# A minibinder for a gammaproteobacterial exonuclease

Target sequence: MKKERAIFPLERITEILTRPDDFQLIERISLTKAEQTWPLQLSSPIGDELPIVFLDTETTGLSEKNDTIIELGMVRSLYSPSQGCIVSILDVINLYEEPTNPLSKFVKRLTGITDEMLHGKFIDDQLVASWLDNDPMIVAHNAQFDRPFFEKRFTKLKNFSWACSANEVDWKTLGFESYKLEHLLLRLGWFYDGHRAVNDCLSMVWLFHLLPESLLNLLSKSKQKTIVVRAFGAPFSVKDSLKERGYRWNTRINKIKNHWYREIPEKELIKEKKYLDRLYNLGSKHAHYEYKNSRNRFKD

Starting binder sequence: SKENIREFLQDHREEARKIFDKNPKFEELHEEFEEEFDELFKYIDDNEGKPDDEVEEKVNEFMDRVERYPYYVGKH

Predicted complex (target, then binder):
């Protein structure tokens, strides 16, 4: 038997007013209500506005190699880079696409998407392209997941700037125990219906609206140039030191040789080369260095 | 060597399973994760006679998939 959702207890209003410190109000994000219309201005424009698109996908599974997009949500917005604020929401869209194979029971339960909802649905490539005409920054809450799926499905849309609201904001320093989108909004007193990808996009907009310092974090981190350091030639005996320093084992399909790798800020390159040379013979000379920016990050 | 491969996989399995944190929401996904590792260890056992680099190719294909679990769990 499914648990019925609690109705807000209006009969308890006198009790709440008497001891308000024992209660906490959680409010629905108004942006996600069906009656909401677009465009919507959230902050006063100052003339430096740039395009930003918030994006979320639901998929048939874990990997773009074996799985496909079944839902695509996009929110077209403007932001002010100098002020670090979302200025307006211009339009929203939520699209479904029928997969080749029926959905697993787990995916149906997790997403709330049924095979009937997807039947006969197909995403129009030109529509998606038109939403990206002005070369926006694309933001996803876990871009390492969404970018590979998006680029596999939309093969002509591969060179945009991407940022990750989960990983490119230091949520811990801002006082949050988790980077999970629902957790962040609940901590701020807000909830939303996570059954629609566009609602995740709108909740990201609301999150940055409530916490402009988090958008400044994202913008600053997204502009930072980084280097993927690949520790080729590292002997097995140093694996624990590499793991402790933050190296990960190569899991991408384009392996040439098994290796440890780490992504670092460009300015830390000299320090990392010294570490590798201390760790194993000619370590920094054996290592490979790959430059990253927002246009090529999250694709691997 | 195959022993080094098994040690690496077991270390990764132990670290990676922490993402599920006994959360009932992900119980089915956790079971799939464990089944995938069991299948890979069986593959390695069944292919003791193959060159280490051929087995390593299969391991790398597997690890590419398994490293997606944290991203998927974090998304939901």
């Amino acid at each position: 038997m499914k648990k019925e959702r609690a109705i807000f207890p209006l009969e308890r209003i006198t009790e709440i007013l008497t001891r308000p410190d024992d209660f906490q109000l959680i409010e629905r994000i108004s942006l996600t209500k069906a009656e909401q219309t677009w465009p919507l201005q959230l902050s006063s424009p100052i003339g430096d506005e740039l395009p930003i698109v918030f994006l979320d996908t639901e998929t048939t599974g874990l990997s773009e190699k074996n799985d496909t997009i079944i839902e695509l949500g996009m929110v077209r917005s403007l932001y002010s880079p100098s002020q670090g604020c979302i200025v307006s929401i211009l339009d929203v869209i939520n699209l479904y696409e029928e997969p080749t194979n029926p959905l697993s029971k787990f995916v149906k339960r997790l997403t709330g998407i049924t095979d009937e909802m997807l039947h006969g649905k197909f995403i129009d490539d030109q529509l998606v392209a038109s939403w990206l005409d002005n070369d926006p920054m694309i933001v996803a809450h876990n871009a390492q997941f969404d970018r590979p799926f998006f680029e596999k499905r939309f093969t002509k849309l591969k060179n945009f700037s991407w940022a990750c609201s989960a990983n490119e904001v230091d949520w811990k320093t801002l006082g949050f125990e988790s980077y999970k989108l629902e957790h962040l909004l609940l901590r701020l007193g807000w909830f939303y219906d996570g059954h629609r990808a566009v609602n995740d996009c709108l909740s990201m907009v609301w999150l940055f609206h409530l916490l402009p310092e988090s958008l400044l974090n994202l913008l600053s981190k997204s502009k930072q140039k980084t280097i993927v350091v690949r520790a080729f030639g590292a002997p097995f005996s140093v694996k624990d030191s590499l793991k402790e320093r933050g190296y990960r084992w190569n899991t991408r399909i384009n392996k040439i040789k098994n290796h440890w790798y780490r992504e670092i800020p460009e300015k830390e390159l000299i320090k990392e080369k010294k570490y590798l040379d201390r760790l194993y013979n000619l370590g920094s000379k054996h290592a490979h260095y790959e430059y990253k920016n927002s246009r090529n990050r999250f694709k691997d | 060597s195959k022993e080094n491969i098994r040690e690496f996989l077991q270390d990764h399995r132990e670290e990676a399973r922490k993402i599920f944190d006994k959360n009932p929401k992900f119980e089915e996904l956790h079971e799939e994760f464990e089944e995938e590792f069991d299948e890979l260890f069986k593959y390695i056992d069944d292919n003791e006679g193959k060159p280490d680099d051929e087995v390593e190719e299969k391991v790398n294909e597997f690890m590419d998939r398994v490293e997606r679990y944290p991203y998927y769990v974090g998304k939901h």

The target is an exonuclease of the RNase T and DNA polymerase III family from Gammaproteobacteria, and the sequence shown may be one domain of it. The binder has 76 residues and three helices. All structures and binding effects described here are computed, and none is measured.

In the starting model, binder helix 3 supplies much of the interface. Toward its end, binder Tyr71 and Tyr72 lie on a surface that includes target Leu62, Phe106, Leu110 and Phe145, while binder Lys75 forms salt bridges with target Asp56 and Asp146. Binder helix 2 meets target Phe106 and Arg109, and binder helix 1 rests against target Trp249. Each trial makes one edit to the binder and is compared with the current lead, the best design up to that point.

## Helices 3 and 1 around target Trp249

Trial 1 makes the edit E57D, and the rank is essentially unchanged. Binder Glu57, in helix 3, has no stable contact with the target. Aspartate keeps the negative charge on a side chain one methylene shorter and finds no partner either. The starting design remains the current lead.

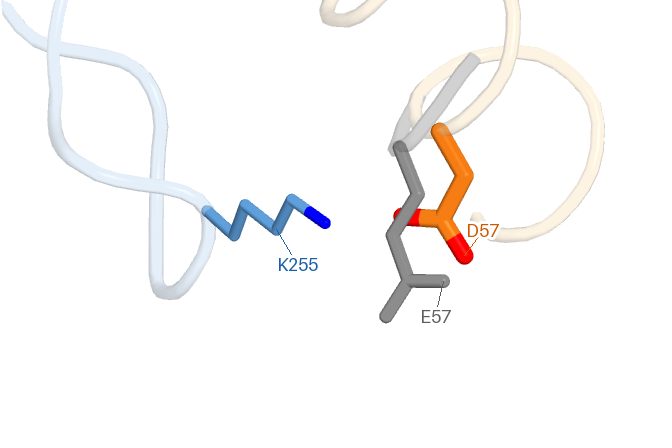
The E57D edit and target Lys255, with the old side chain in gray, the new one in orange and the target residue in blue. The close-ups each come from a single predicted structure, whose polar contacts are dashed; a bond that most other predictions lack is treated as absent in the text.

Trial 2, E67N, gives a better predicted binder. Binder Glu67, further along helix 3, only grazes target Thr251, and the asparagine that replaces it lightly brushes both Thr251 and Trp249 of the target. A short, neutral amide can donate as well as accept hydrogen bonds, and it may be easier to accommodate than a carboxylate beside these uncharged residues. Contacts this faint do not establish the reason, however. E67N is carried forward.

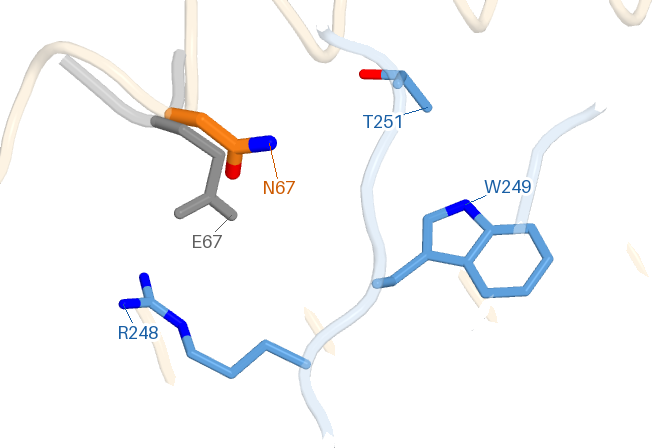
The E67N edit, shown with target Arg248, Trp249 and Thr251.

In trial 3, F8M ranks far higher than the current lead. Binder Phe8, in helix 1, lies against target Trp249. Methionine keeps that contact and also reaches target Phe236 and Trp260, so it engages a cluster of aromatic residues. A plausible reading is that an aliphatic side chain fits among these rings better than a rigid, flat phenyl group does.

Nearby, binder Glu7 gains packing and a salt bridge with target Lys239. Some changes look less favorable: binder Asp11 comes close to the like charge of target Asp240, and binder Tyr69 and Tyr72 lose their packing against target Leu62 and Gly61, respectively. Any cost is evidently outweighed, and F8M joins E67N in the current lead.

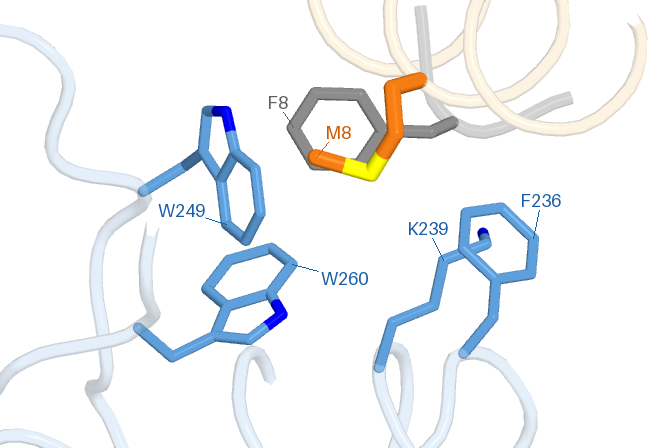
The F8M edit, shown with target Phe236, Lys239, Trp249 and Trp260.

## The tyrosines of helix 3 and the edge of helix 1

Trial 4 introduces Y71D, which is predicted to be harmless but brings no gain. Binder Tyr71 sits against target Asn142, Gln144 and Phe145, and it forms hydrogen bonds to target Arg248 and, through its own backbone, to Asn142. Aspartate gives up the bond to Arg248 but keeps the backbone bond and the same packing partners.

Elsewhere, binder Phe33, Arg65 and Arg68 lose interactions with target Leu62, while binder Tyr69 regains one and binder Asp64 adds a hydrogen bond to target Thr251. Since so large a change in size and charge is tolerated, the ring at position 71 appears dispensable. The edit is not kept.

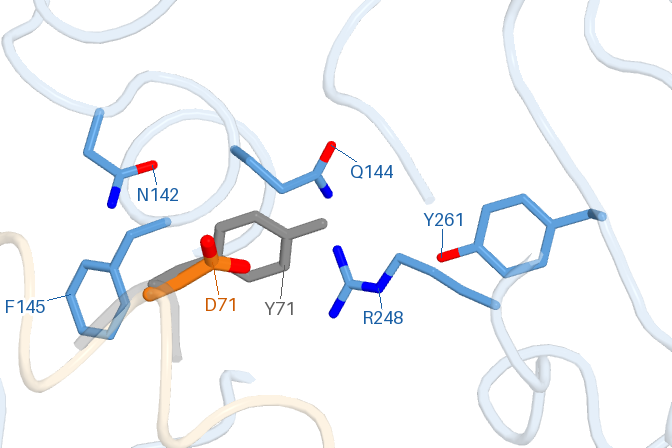
The Y71D edit among target Asn142, Gln144, Phe145, Arg248 and Tyr261.

With Y71L in trial 5, the design ranks level with the current lead. Leucine still lies against target Gln144 and Phe145, though it loses the tyrosine's packing with target Asn142 and its hydrogen bond to target Arg248. Binder Asp64 gains packing with target Arg252, and binder Arg65 loses it with target Leu62. Aromatic, acidic and aliphatic residues at position 71 all preserve the backbone hydrogen bond to target Asn142, which suggests that main-chain placement matters more here than side-chain identity. Binder Tyr71 stays.

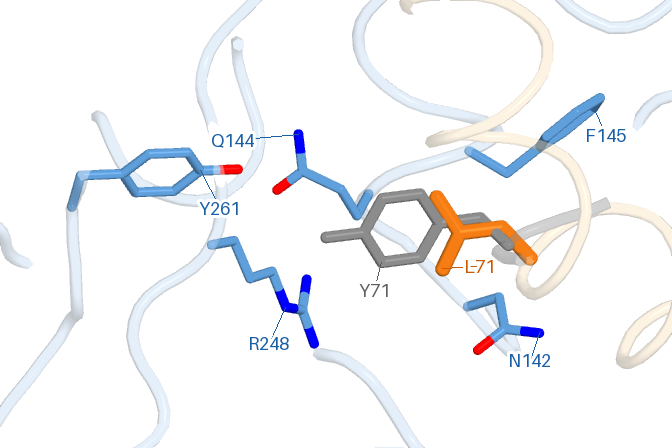
The Y71L edit among target Asn142, Gln144, Phe145, Arg248 and Tyr261.

Trial 6 makes E7S in helix 1, with no appreciable effect on predicted binding. Binder Glu7 leans on target Phe236 and Lys239 and forms a salt bridge with the lysine. Serine retains only the contact with Phe236. Salt bridges near solvent often contribute little, because water already stabilizes both charges, and that may be the case here. The current lead keeps Glu7.

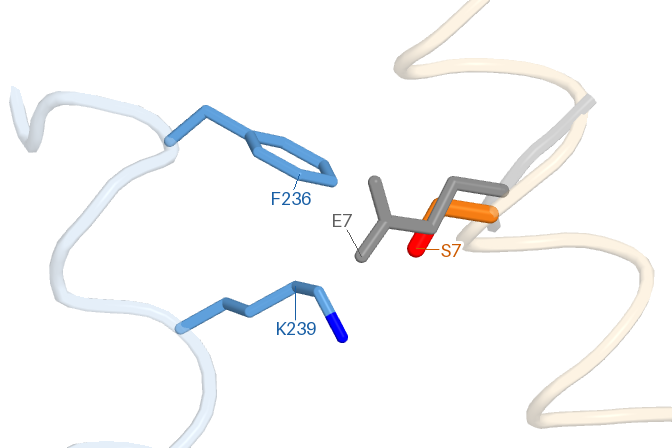
The E7S edit beside target Phe236 and Lys239.

Y72Q, in trial 7, is predicted to destabilize the complex severely. Binder Tyr72 spans target Leu62, Phe106, Leu110 and Phe145, a patch of hydrophobic side chains. Glutamine still touches the leucines and Phe145 but no longer reaches Phe106, and binder Arg65 also slips off target Leu62.

The penalty is large for so modest a change in partners, which points to the quality of the packing. A broad aromatic ring probably covers this patch well, whereas a narrow polar amide buries less nonpolar surface and is costly to strip of water. Binder Tyr72 is retained.

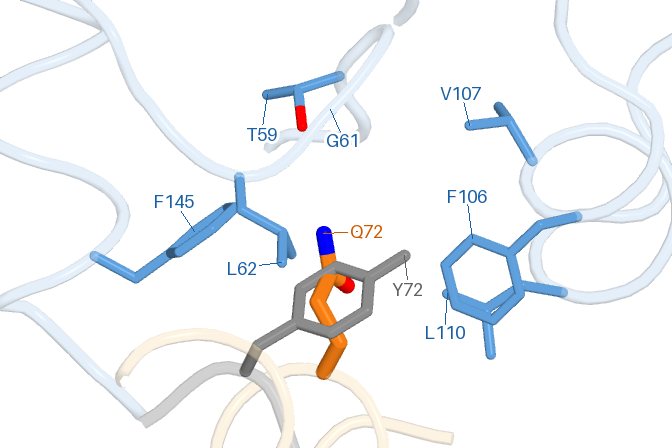
The Y72Q edit, with target residues including Leu62, Phe106, Leu110 and Phe145.

Trial 8 makes Y69L, and the edit is predicted to be helpful. In the current lead, binder Tyr69 only skims target Leu62, whereas leucine settles against it. The compact, branched side chain may simply fit this aliphatic neighbor better than the long phenol does.

The surroundings also adjust, so the gain may not be wholly local. Binder Tyr72 regains packing with target Gly61, and binder Phe33 loosens from target Leu62. Binder Asp64 trades a hydrogen bond to target Ser63 and packing with target Lys65 for a hydrogen bond to target Thr251 and packing with target Arg252. Y69L is carried forward alongside F8M and E67N.

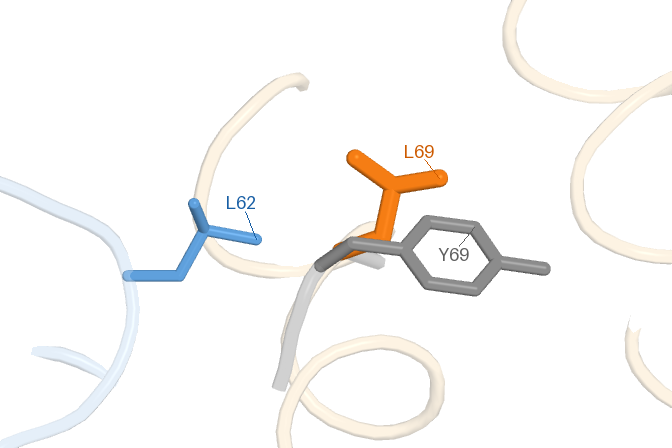
The Y69L edit beside target Leu62.

## The binder's first loop and helix 2

Trial 9, N23D, leaves the ranking about where it is. Binder Asn23, in the loop after helix 1, forms a hydrogen bond with target Lys180, and aspartate turns this into a salt bridge. At the same time, binder Lys25 comes near that same target lysine, and binder Tyr72 loses its packing with target Gly61. The new attraction may be offset by repulsion between the lysines, or it may be worth little more than the original hydrogen bond. The edit is not adopted.

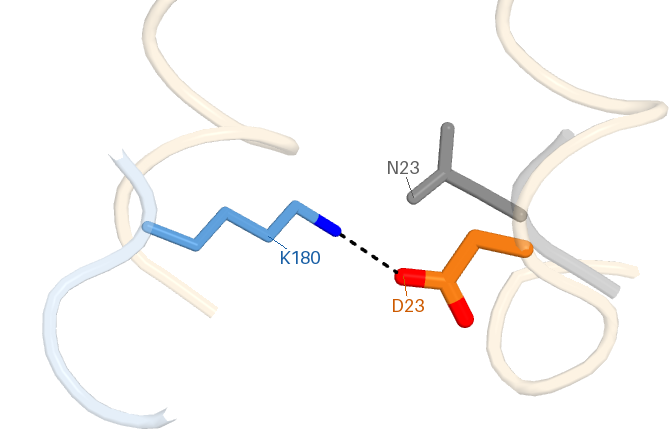
The N23D edit beside target Lys180.

In trial 10, F33M yields neither a better nor a poorer predicted binder. Binder Phe33, in helix 2, has only glancing contact with target Leu62, and the same is true of methionine. Binder Arg68 gains a salt bridge with target Glu64, while binder Asp64 loses one with target Lys65 and binder Tyr72 draws away from target Gly61. The same exchange of side chains reaches new partners at position 8 but none here, which may explain the different outcomes. Binder Phe33 stays.

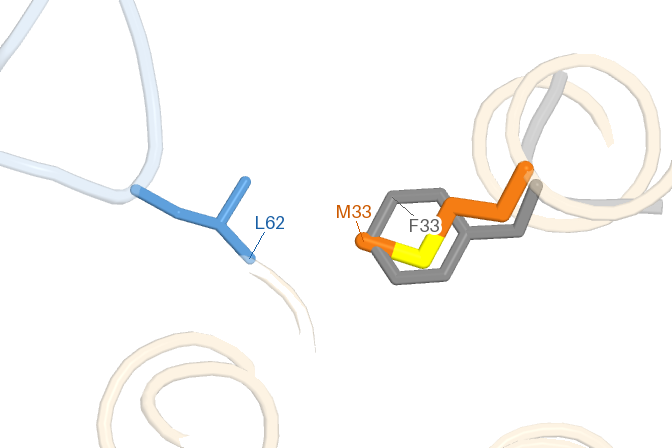
The F33M edit beside target Leu62.

## Helix 1 beside target Phe236

Trial 11 reverses a charge with E7R, and the edit is predicted to be harmless. Arginine keeps the packing that binder Glu7 has with target Phe236 but loses both the packing and the salt bridge with target Lys239. In helix 3, binder Asp64 and Arg68 pick up contacts with target Ser63, and Arg68 pairs with target Glu64. Binder Asp64 loses its salt bridge to target Lys65, and binder Tyr72 its contact with target Gly61. Position 7 thus seems to have no firm charge preference, and with no gain, the current lead is unchanged.

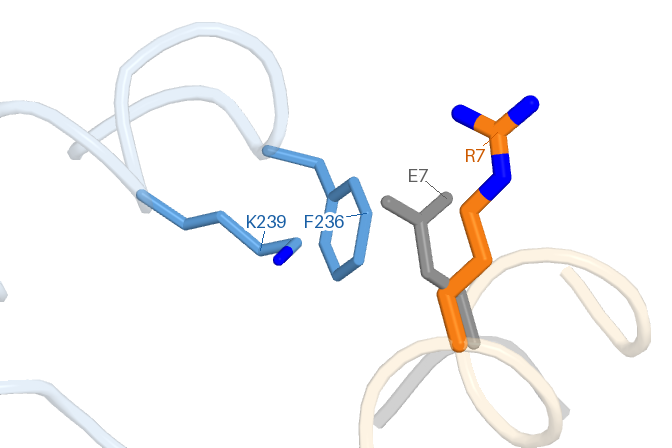
The E7R edit beside target Phe236 and Lys239.

Trial 12 repeats E7S, now in a design carrying Y69L, and it ranks about the same as the current lead. Serine again touches target Phe236, and this time it forms a hydrogen bond with target Lys239 in place of the glutamate's salt bridge and packing. Together, the edits at position 7 suggest that the salt bridge that appears with F8M is not the main source of that edit's benefit. Binder Glu7 remains.

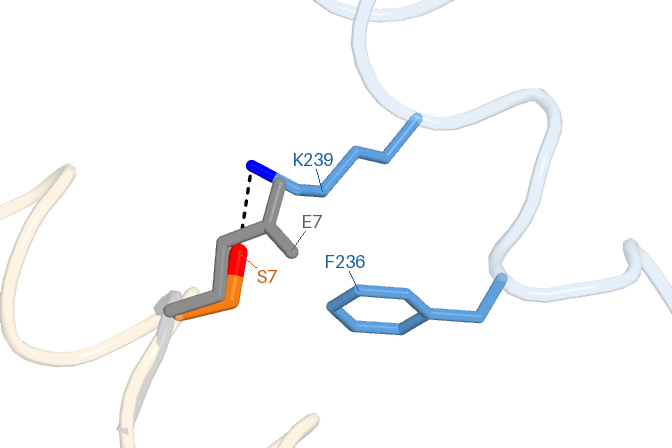
The E7S edit, shown with target Phe236 and Lys239.

M8L, in trial 13, makes no clear difference to predicted binding. Leucine contacts target Phe236, Trp249 and Trp260 just as binder Met8 does, and binder Asn60 adds a hydrogen bond to the backbone of target Thr251. Neither the sulfur nor the unbranched chain of methionine therefore seems essential. The useful feature is more likely a medium-sized aliphatic side chain that can reach across the aromatic cluster. The current lead keeps Met8.

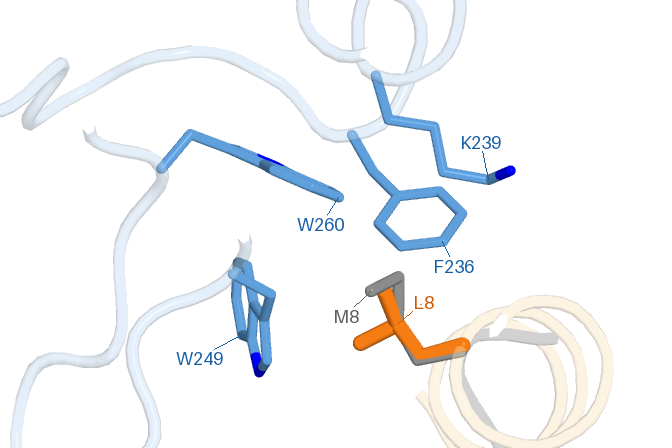
The M8L edit, shown with target Phe236, Lys239, Trp249 and Trp260.

## The start of helix 3

Trial 14 makes D53E, which is predicted to be neutral. Binder Asp53 forms a salt bridge with target Lys257, whereas the longer glutamate holds no lasting contact with the target. Binder Asn60 gains a hydrogen bond to the backbone of target Thr251. Either the salt bridge contributes little or the new bond compensates, and this trial cannot separate the two. The edit is not kept.

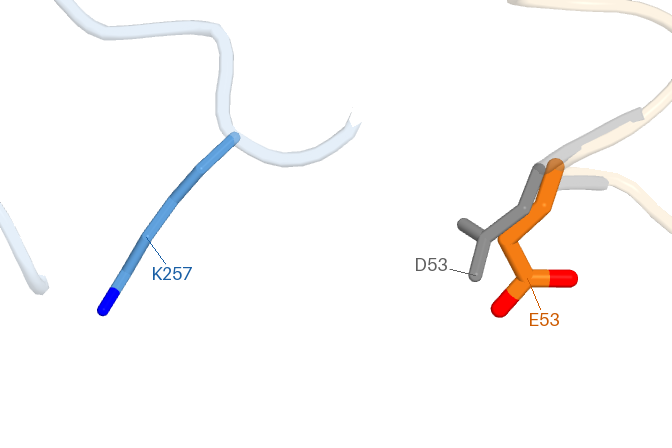
The D53E edit, shown with target Lys257.

Trial 15 applies E57D to the current lead, and the design ranks neither clearly higher nor lower. As in the starting design, neither acidic side chain at binder position 57 engages the target consistently, so shortening it has no evident consequence for the interface. Binder Glu57 stays.

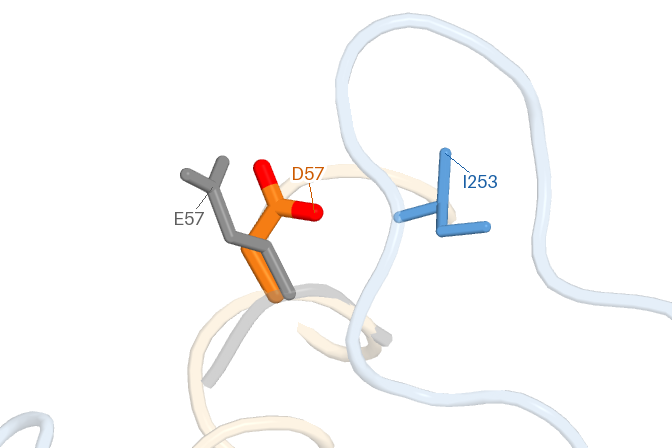
The E57D edit, shown with target Ile253.

## The interface as a whole

The best design overall carries F8M, E67N and Y69L: SKENIREMLQDHREEARKIFDKNPKFEELHEEFEEEFDELFKYIDDNEGKPDDEVEEKVNEFMDRVNRLPYYVGKH

It is a far better predicted binder than the starting design, and its interface is modelled with confidence. In this model, binder Asn67 forms hydrogen bonds to target Thr251 and the backbone of target Trp249, while its own backbone bonds to target Arg248. These bonds offer a possible reason for the benefit of E67N, although they are not evident when that edit is first made.

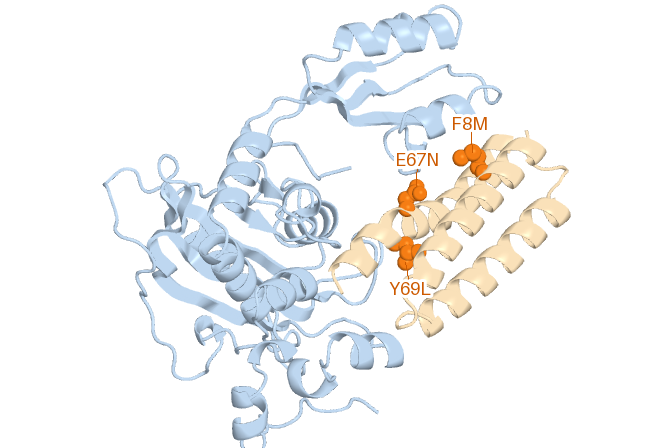
The whole final complex, with the target in pale blue, the binder in pale orange and the side chains that differ from the start as orange spheres.

The predictions favor a binder that fits two hydrophobic areas of this target closely. The cluster of target Phe236, Trp249 and Trp260 is best served by an aliphatic residue at binder position 8, either methionine or leucine. The patch around target Leu62, Leu110 and Phe145 favors tyrosine over glutamine at binder position 72 and leucine over tyrosine at position 69. Beside target Trp249 and Thr251, a small neutral amide is preferred at binder position 67. Binder Arg68, Lys75 and His76 add polar contacts, and binder Phe26 and Leu29 cover target Phe106, but no trial tests their importance.

Binder positions 7, 23, 33, 53, 57 and 71 tolerate the edits tried, and adding or removing a salt bridge at 7, 23 or 53 leaves the rank about the same. The choices the predictions argue against are phenylalanine at position 8, glutamate at 67 and tyrosine at 69, along with giving up the aromatic ring at 72 for a polar amide.